A phenylalanine on one of the target's helices lay at the heart of the site studied here, with aliphatic side chains nearby and many lysines and arginines beyond. The target was an ArnR1-like winged helix-turn-helix domain-containing protein from Candidatus Methanodesulfokores washburnensis, and the binder was a 64-residue, two-helix minibinder. Nothing was measured in the laboratory: structures were predicted, and every outcome rested on a computed score for the interface.

Target sequence: MPERGGRYLEMLFRVLKIISDNNGKSTLVVLSYIKDYYGDEHICRAILRFFERKGLIKKERDSRKIKIYITDRARWILNNNHNGSDKPVWVRDVLNLTKGLAGAVTFARHKRKIQRKIAKEKPRIMARLLKKKAG

Starting binder: MTKLEELESYMEYFDKSVTELYKKVKEGDYEEAENLMFKVGIYKYPIIDLYEEIMNESDDDDDD

Co-folded model of the target and the binder:
Amino acid sequence: MPERGGRYLEMLFRVLKIISDNNGKSTLVVLSYIKDYYGDEHICRAILRFFERKGLIKKERDSRKIKIYITDRARWILNNNHNGSDKPVWVRDVLNLTKGLAGAVTFARHKRKIQRKIAKEKPRIMARLLKKKAG
Amino acid sequence: MTKLEELESYMEYFDKSVTELYKKVKEGDYEEAENLMFKVGIYKYPIIDLYEEIMNESDDDDDD
């Protein structure tokens, strides 16, 4: 019987390996390999943002493309403790993040504030997006 | 897809996942509830990041 969150740790580790094997490739190339593995672009893009926020990947603009690189922290994780008794604590702690329904309710309130702010600012945001398309 | 459209879709996916999570907990399907907890936990990151990018005019960094 897997540990709580253990299957998600393995899933995240495998995605990180895919990124490492394709180090320096564009976001689109990386997503194509991750989607073949997990089948859902939404979760795959969300995982990439999670990894970036945790310092495991970085994105660098090269002309019109964004390329994805693993960091030294991610390289250490992949080479040293990925299969040992000491699983990466940061991954397990992050996957334990919501602590059930209370965590979901807390973020849902924050998301509603985001929704209200977006609705209030929508004319300015849309004007900026139209200007960027034109110019 | 614009950053705004992308943000709105992630907020929708989050809401659906939370709704289904409540349902699965009530039904006692704790294995599926755990899967939904993972989705809820992961979806919040693009929501936060896209919101910050939109509000801080970081659109120039978006490649897709």
């Amino acid at each position: 019987m897997p540990e709580r969150g253990g299957r998600y740790l393995e899933m995240l580790f495998r995605v990180l390996k895919i990124i490492s094997d394709n180090n320096g490739k564009s976001t689109l190339v990386v997503l194509s390999y991750i989607k073949d593995y997990y089948g859902d672009e939404h979760i795959c893009r969300a995982i990439l943002r999670f990894f970036e926020r945790k310092g495991l990947i970085k994105k660098e603009r090269d002309s019109r493309k964004i390329k994805i690189y693993i960091t030294d922290r991610a390289r250490w994780i992949l080479n040293n403790n990925h299969n040992g008794s000491d699983k990466p604590v940061w991954v397990r702690d992050v996957l334990n993040l919501t602590k059930g329904l209370a965590g979901a309710v807390t973020f849902a309130r924050h998301k509603r504030k985001i929704q209200r702010k977006i609705a209030k600012e929508k004319p300015r945001i849309m004007a900026r997006l139209l200007k960027k398309k034109a110019g | 897809m614009t950053k705004l459209e992308e943000l709105e879709s992630y907020m929708e996916y989050f809401d659906k996942s939370v709704t289904e999570l409540y349902k699965k907990v009530k039904e006692g399907d704790y294995e599926e509830a755990e899967n939904l907890m993972f989705k809820v936990g992961i979806y919040k990151y693009p929501i936060i990041d896209l919101y910050e990018e939109i509000m801080n005019e970081s659109d120039d960094d978006d490649d897709d």

Each trial modified the current lead, initially the starting binder. Substituted residues always belong to the binder, and the partners they contact to the target.

## Trial 1

In M11K/K44Y/Y51F/D61N, Met11 had rested against the target's Lys111 and Gln115, Lys44 against Phe107, and Tyr51 against Ile114, Lys117 and Ile118. Asp61 had only grazed Arg61 and Ile66. The variant was far inferior by the score and could not be placed reliably. Charge repulsion between Lys11 and the target's Lys111 may have contributed, although no substitution was tested alone.

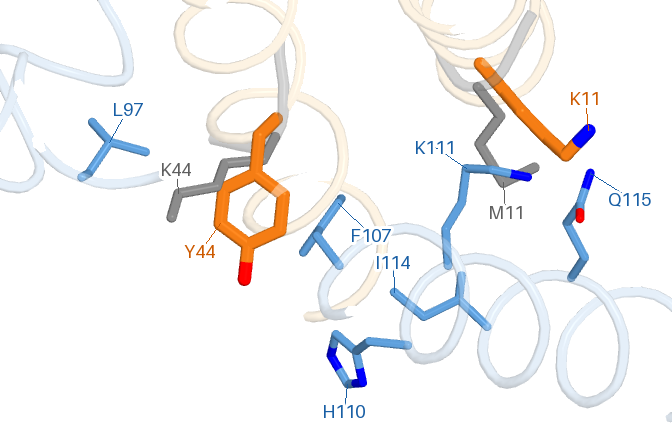
K44Y and M11K, laid onto the earlier pose near Phe107, Lys111 and Gln115, with old side chains gray, new ones orange and target residues blue. The close-ups each come from a single predicted structure, whose polar contacts are dashed; some don't hold up in repeat predictions, and the text doesn't count them.

## Trial 2

I42E/Y43R replaced Ile42, which had packed against the target's Ile43, Ala46, Ile47 and Phe50, and Tyr43, which had lain on His42 and Ile43. By the score, the result was far inferior. No dependable pose emerged, plausibly because two charges were costly to bury on this largely nonpolar patch.

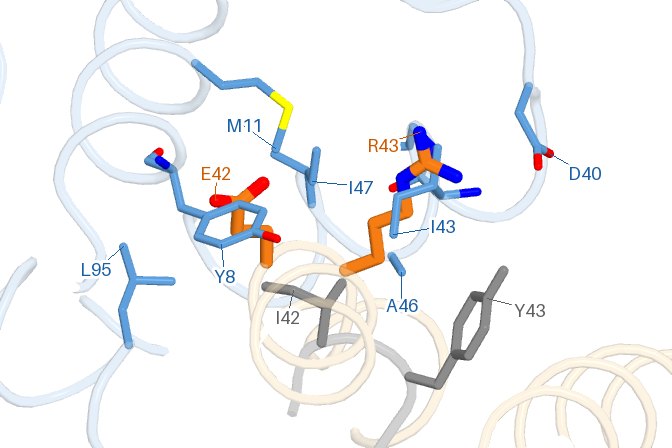
I42E and Y43R, laid onto the earlier pose near the target's Ile43, Ala46 and Ile47.

## Trial 3

L21M/E57D altered Leu21, a partner of the target's Leu101, and Glu57, which had formed salt bridges with Arg124 and Arg128. The score was essentially unchanged, and the current lead stayed. Met21 made no lasting contact and the shorter Asp57 merely brushed Arg128 and Lys132, suggesting that the original contacts were dispensable.

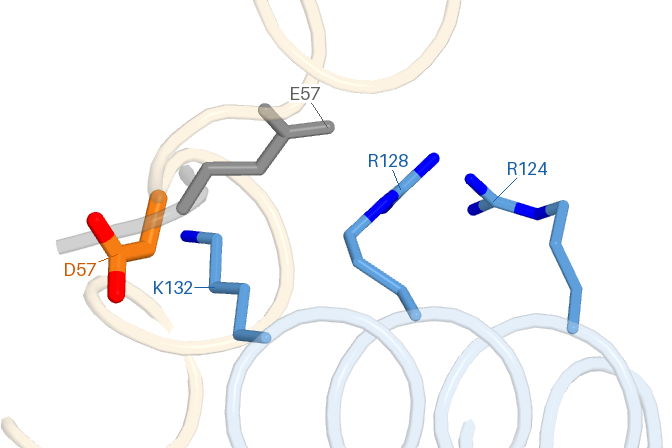
E57D with the target's Arg124, Arg128 and Lys132.

## Trial 4

Before F38L/Y45F/D59S, Phe38 had contacted the target's Tyr8 and Leu12, Tyr45 had contacted Phe50 and Arg53, and Asp59 had paired with Arg128. The variant proved inferior by the score, with an uncertain placement. Loss of an aromatic ring, a hydroxyl or a charge could each have been responsible.

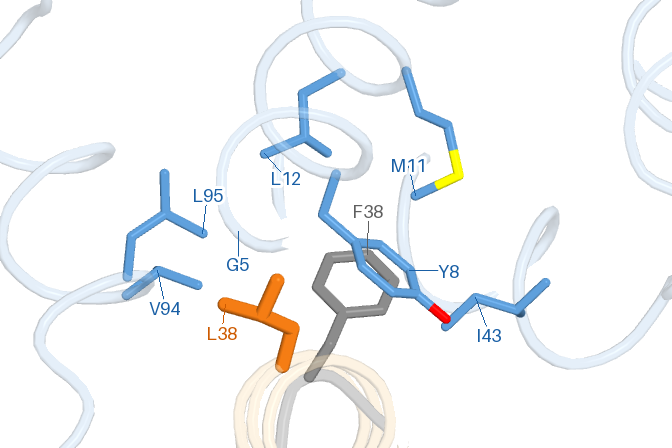
F38L with the target's Tyr8, Met11 and Leu12.

## Trial 5

D15L/M37E/I48Q/D64N changed Asp15, salt-bridged to the target's Lys111, along with Met37, Ile48 and Asp64, which had touched Gly100, Phe107 and Leu28, respectively. The score rated it far inferior, and no reliable complex was predicted. Removing an ion pair while making two hydrophobic contact residues polar probably suited this surface poorly.

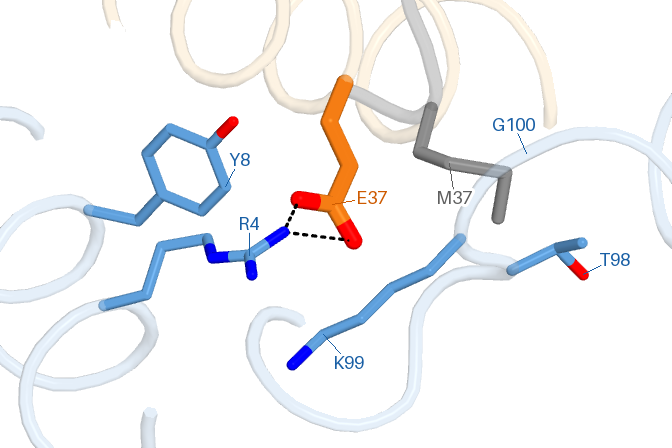
M37E with the target's Tyr8, Lys99 and Gly100.

## Trial 6

In F14M/V40L/L50W/D59E, Phe14 had sat against the target's Phe107, Ala108 and Lys111, Val40 against Ala104, and Leu50 against Arg49. Asp59 had paired with Arg128. This combination was far inferior by the score and lacked a trustworthy pose. The missing ring at 14, or extra bulk at 40 and 50, may have spoiled the fit.

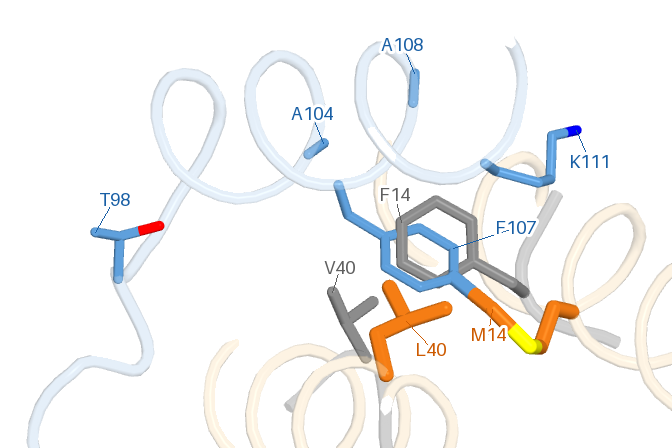
F14M and V40L with the target's Ala104, Phe107, Ala108 and Lys111.

## Trial 7

E31K/E34D/Y45Q/D60E involved Glu31, which had no regular partner, and Glu34, which had touched the target's Arg4 and Tyr8. Tyr45 had packed against Phe50 and Arg53, and Asp60 had paired with Lys132. An inferior score followed, and the binder's position was unresolved. Tyr45 had also been replaced in trial 4, hinting that it mattered without establishing this.

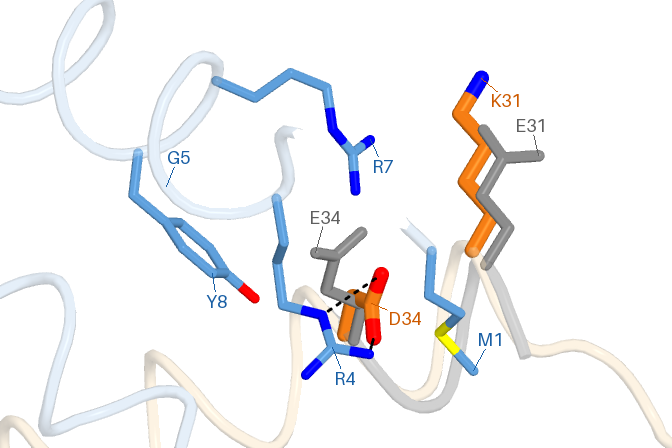
E34D and E31K with the target's Arg4, Arg7 and Tyr8.

## Trial 8

Y22I/D63N replaced Tyr22, which had leaned on the target's Leu101, and Asp63, which had scarcely reached Ile66. The two designs were comparable by the score, so the current lead was retained. Ile22 only skimmed Leu101 and Asn63 had no consistent partner. As in trial 3, close packing on Leu101 from the first helix seemed unnecessary.

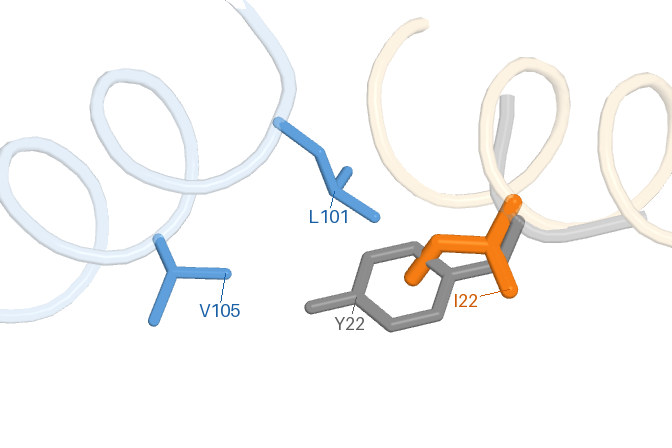
Y22I with the target's Leu101 and Val105.

## Trial 9

In N35Y/I42M, Asn35 had hydrogen-bonded to the target's Arg7 and Tyr8, while Ile42 had occupied the patch of Ile43, Ala46, Ile47 and Phe50. The variant was superior by the score and became the current lead. Tyr35 held no stable contact, Met42 kept the same partners, and the binder's Lys39 gained packing on Ile43. Flexible, unbranched methionine may have fitted the patch more closely, though the contacts did not reveal which substitution helped.

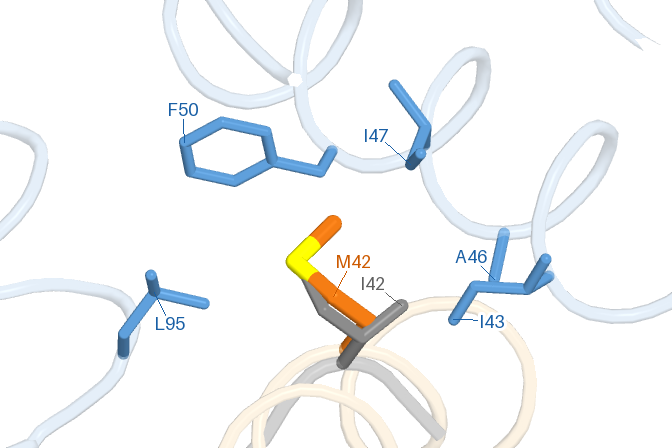
I42M with the target's Ile43, Ala46, Ile47 and Phe50.

## Trial 10

E34D/V40E/D59Y altered Glu34, then against the target's Tyr8, Val40, against Ala104, and Asp59, by now only glancing off Arg128. It was inferior by the score and was not kept. Asp34 formed a salt bridge with Arg4, and Tyr59 hydrogen-bonded to Glu121 and Arg124. Glu40 remained on Ala104, where a carboxylate facing a methyl group may have outweighed those additions.

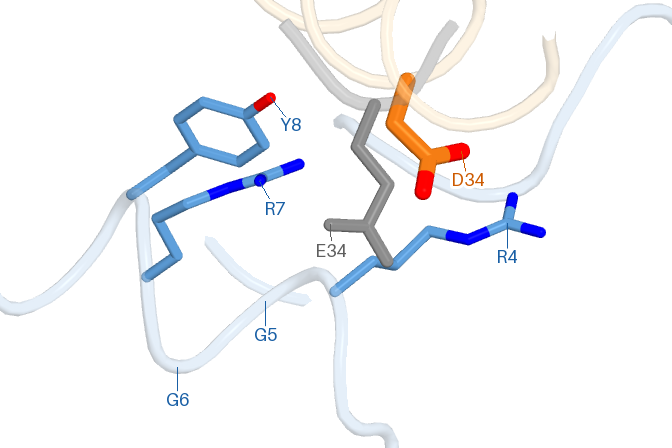
E34D with the target's Arg4, Arg7 and Tyr8.

## Trial 11

M42I/K44E/Y51F changed Met42, on the patch around the target's Ile47, Lys44, on Phe107, and Tyr51, on Ile114, Lys117 and Ile118. The outcome was far inferior by the score, without a credible pose. Restoring isoleucine may have undone the gain of trial 9. Y51F, shared with trial 1, also raised the possibility that the tyrosine hydroxyl mattered.

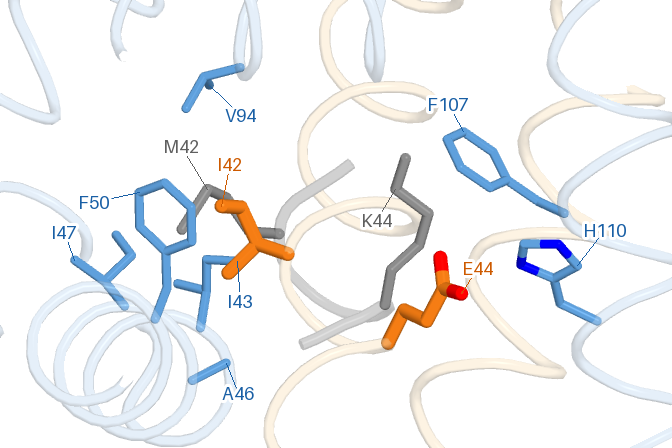
M42I and K44E with the target's Ile47, Phe50 and Phe107.

## Trial 12

Before L21Y/E34D/K44Q, Leu21 had packed against the target's Leu101, Glu34 against Tyr8, and Lys44 against Phe107. The score judged the variant superior, making it the current lead. Tyr21 and Asp34 made only marginal contacts, Gln44 stayed on Phe107, and the binder's Met37 reached Ala104. Removing a positive charge near this basic target helix was a plausible but unisolated cause. E34D had now appeared in both inferior and superior variants.

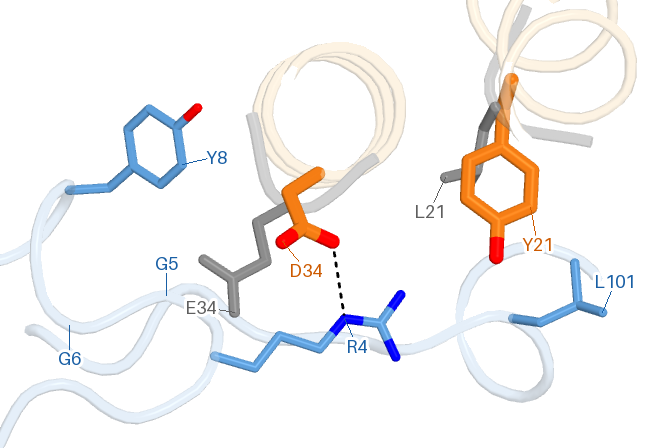
E34D and L21Y with the target's Arg4, Tyr8 and Leu101.

## Trial 13

P46K/L50I replaced Pro46, which had touched the target's Ala46 and Arg49, and Leu50, also on Arg49. This pair was far inferior by the score. Lys46 retained only Ala46, and Ile50 lost regular contact. Both thus gave up Arg49, whose positive charge may have repelled the lysine.

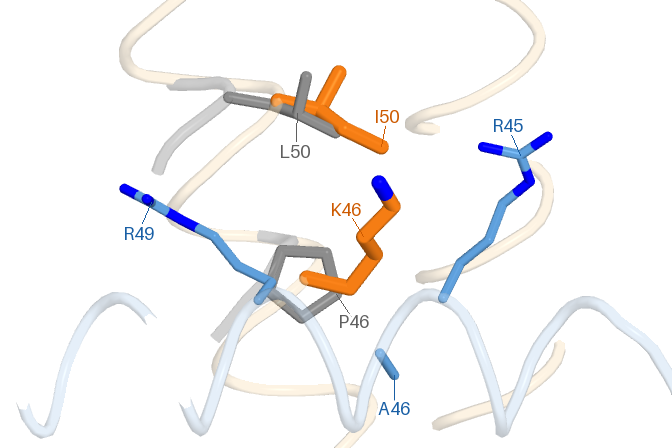
P46K and L50I with the target's Arg45, Ala46 and Arg49.

## Trial 14

In F14Y/K16E/P46N/S58L, Phe14 had contacted the target's Phe107, Ala108 and Lys111, and Pro46 had contacted Ala46 and Arg49. Lys16 had lacked a partner, and Ser58 had just brushed Arg128. Superior by the score, the variant became the current lead.

Asn46 kept proline's packing and added hydrogen bonds to Arg49 and the backbone of Ala46. Leu58 packed against Arg124 and Ile125, Tyr14 retained Phe107 and Lys111, and Glu16 remained free. The new hydrogen bonds, added hydrophobic contact and more negative charge could all have helped.

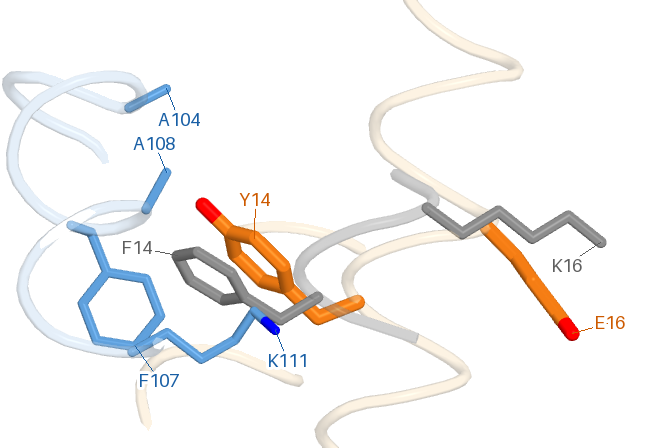
F14Y and K16E with the target's Phe107, Ala108 and Lys111.

## Trial 15

E6R/E8I/E53M removed three glutamates: Glu6 and Glu8 had lightly touched the target's Arg49 and Lys122, respectively, and Glu53 had formed a salt bridge with Arg49. The score hardly moved, and the current lead stood. Arg6 and Ile8 had no steady partners, while Met53 grazed Arg49 and Arg53. These acids apparently contributed little, arguing against net charge as a simple explanation for earlier gains.

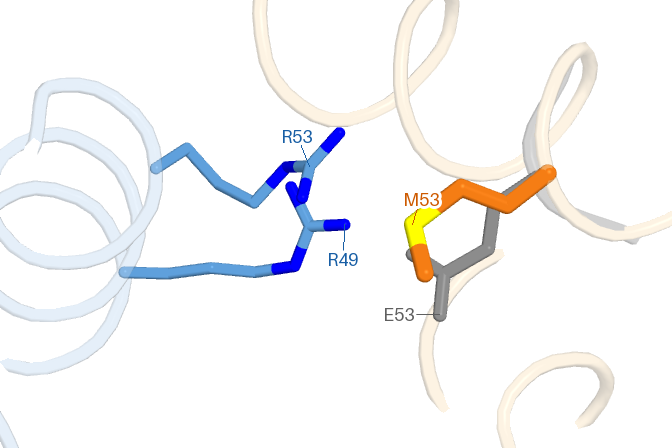
E53M with the target's Arg49 and Arg53.

## Trial 16

Q44E/D62E changed Gln44, on the target's Phe107, and Asp62, paired with Arg124. The variant was equivalent by the score and was not adopted. Both glutamates preserved those contacts. Tolerance of Glu44 here suggested that the decline in trial 11 owed more to M42I or Y51F, although the background differed.

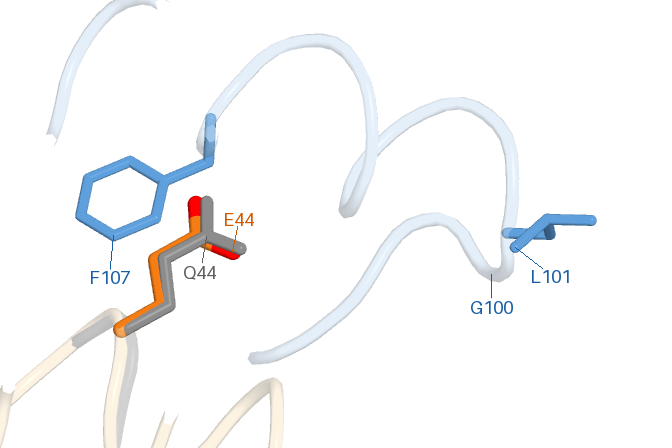
Q44E with the target's Gly100, Leu101 and Phe107.

## Trial 17

N46G/Y51Q replaced Asn46, hydrogen-bonded to the target's Ala46 and Arg49, and Tyr51, lying across Ile114, Lys117 and Ile118. By the score it was far inferior, and the current lead remained. Gly46 barely reached Arg49, and Gln51 kept only Ile114. Lost hydrogen bonds, lost aromatic packing and glycine's weak helix propensity were all plausible causes.

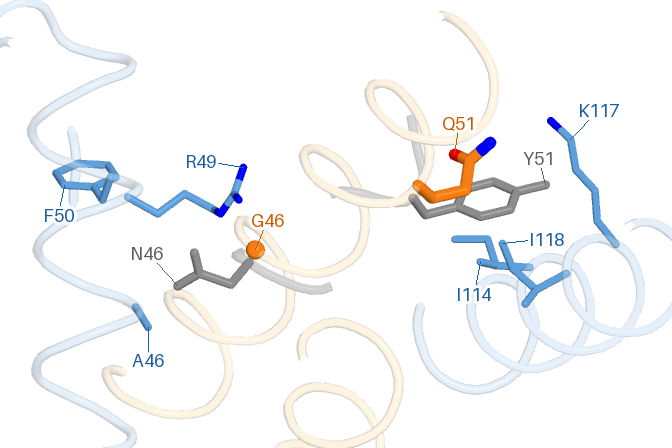
Y51Q and N46G with the target's Ala46, Arg49, Ile114, Lys117 and Ile118.

## The design and the site

The best design came from trial 14 and carried F14Y/K16E/L21Y/E34D/N35Y/I42M/K44Q/P46N/S58L. It was far superior to the start by the score, and its interface was predicted with confidence.

Final binder: MTKLEELESYMEYYDESVTEYYKKVKEGDYEEADYLMFKVGMYQYNIIDLYEEIMNELDDDDDD

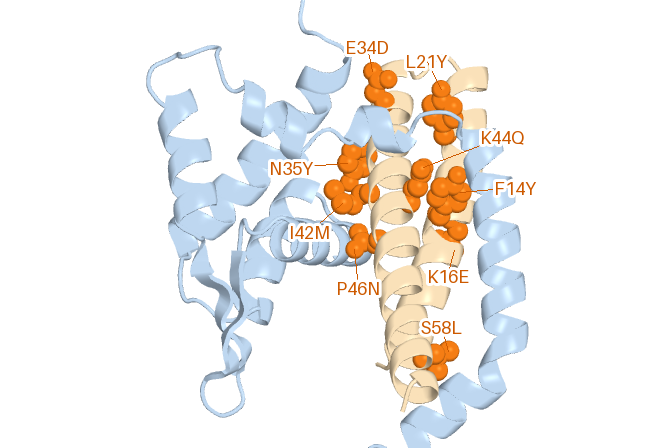
The final complex, with the target pale blue, the binder pale orange and side chains that differ from the start as orange spheres.

The predictions favored hydrophobic coverage of two target regions. One, spanning Tyr8, Leu12, Ile43, Ile47 and Phe50, took methionine at binder position 42 and aromatic residues at 38, 43 and 45. The other, running from Phe107 to Ile125, took Met11, an aromatic residue at 14, Ile47, Ile48, Tyr51 and Leu58. Glutamine or glutamate served at 44, beside Phe107.

Among polar contacts, the predictions favored asparagine at binder position 46, hydrogen-bonding to the target's Ala46 and Arg49. Asp15 and Asp49 paired with the target's Lys111 and Arg53 throughout the start and final models, whereas the binder's acids at 6, 8, 53 and 57 appeared replaceable. Variants fared poorly when they put charge at 11, 37, 40, 42 or 43, placed lysine or glycine at 46, or replaced Tyr45, Leu50 or Tyr51. Because substitutions were always combined, these preferences remained inferences about predicted binding.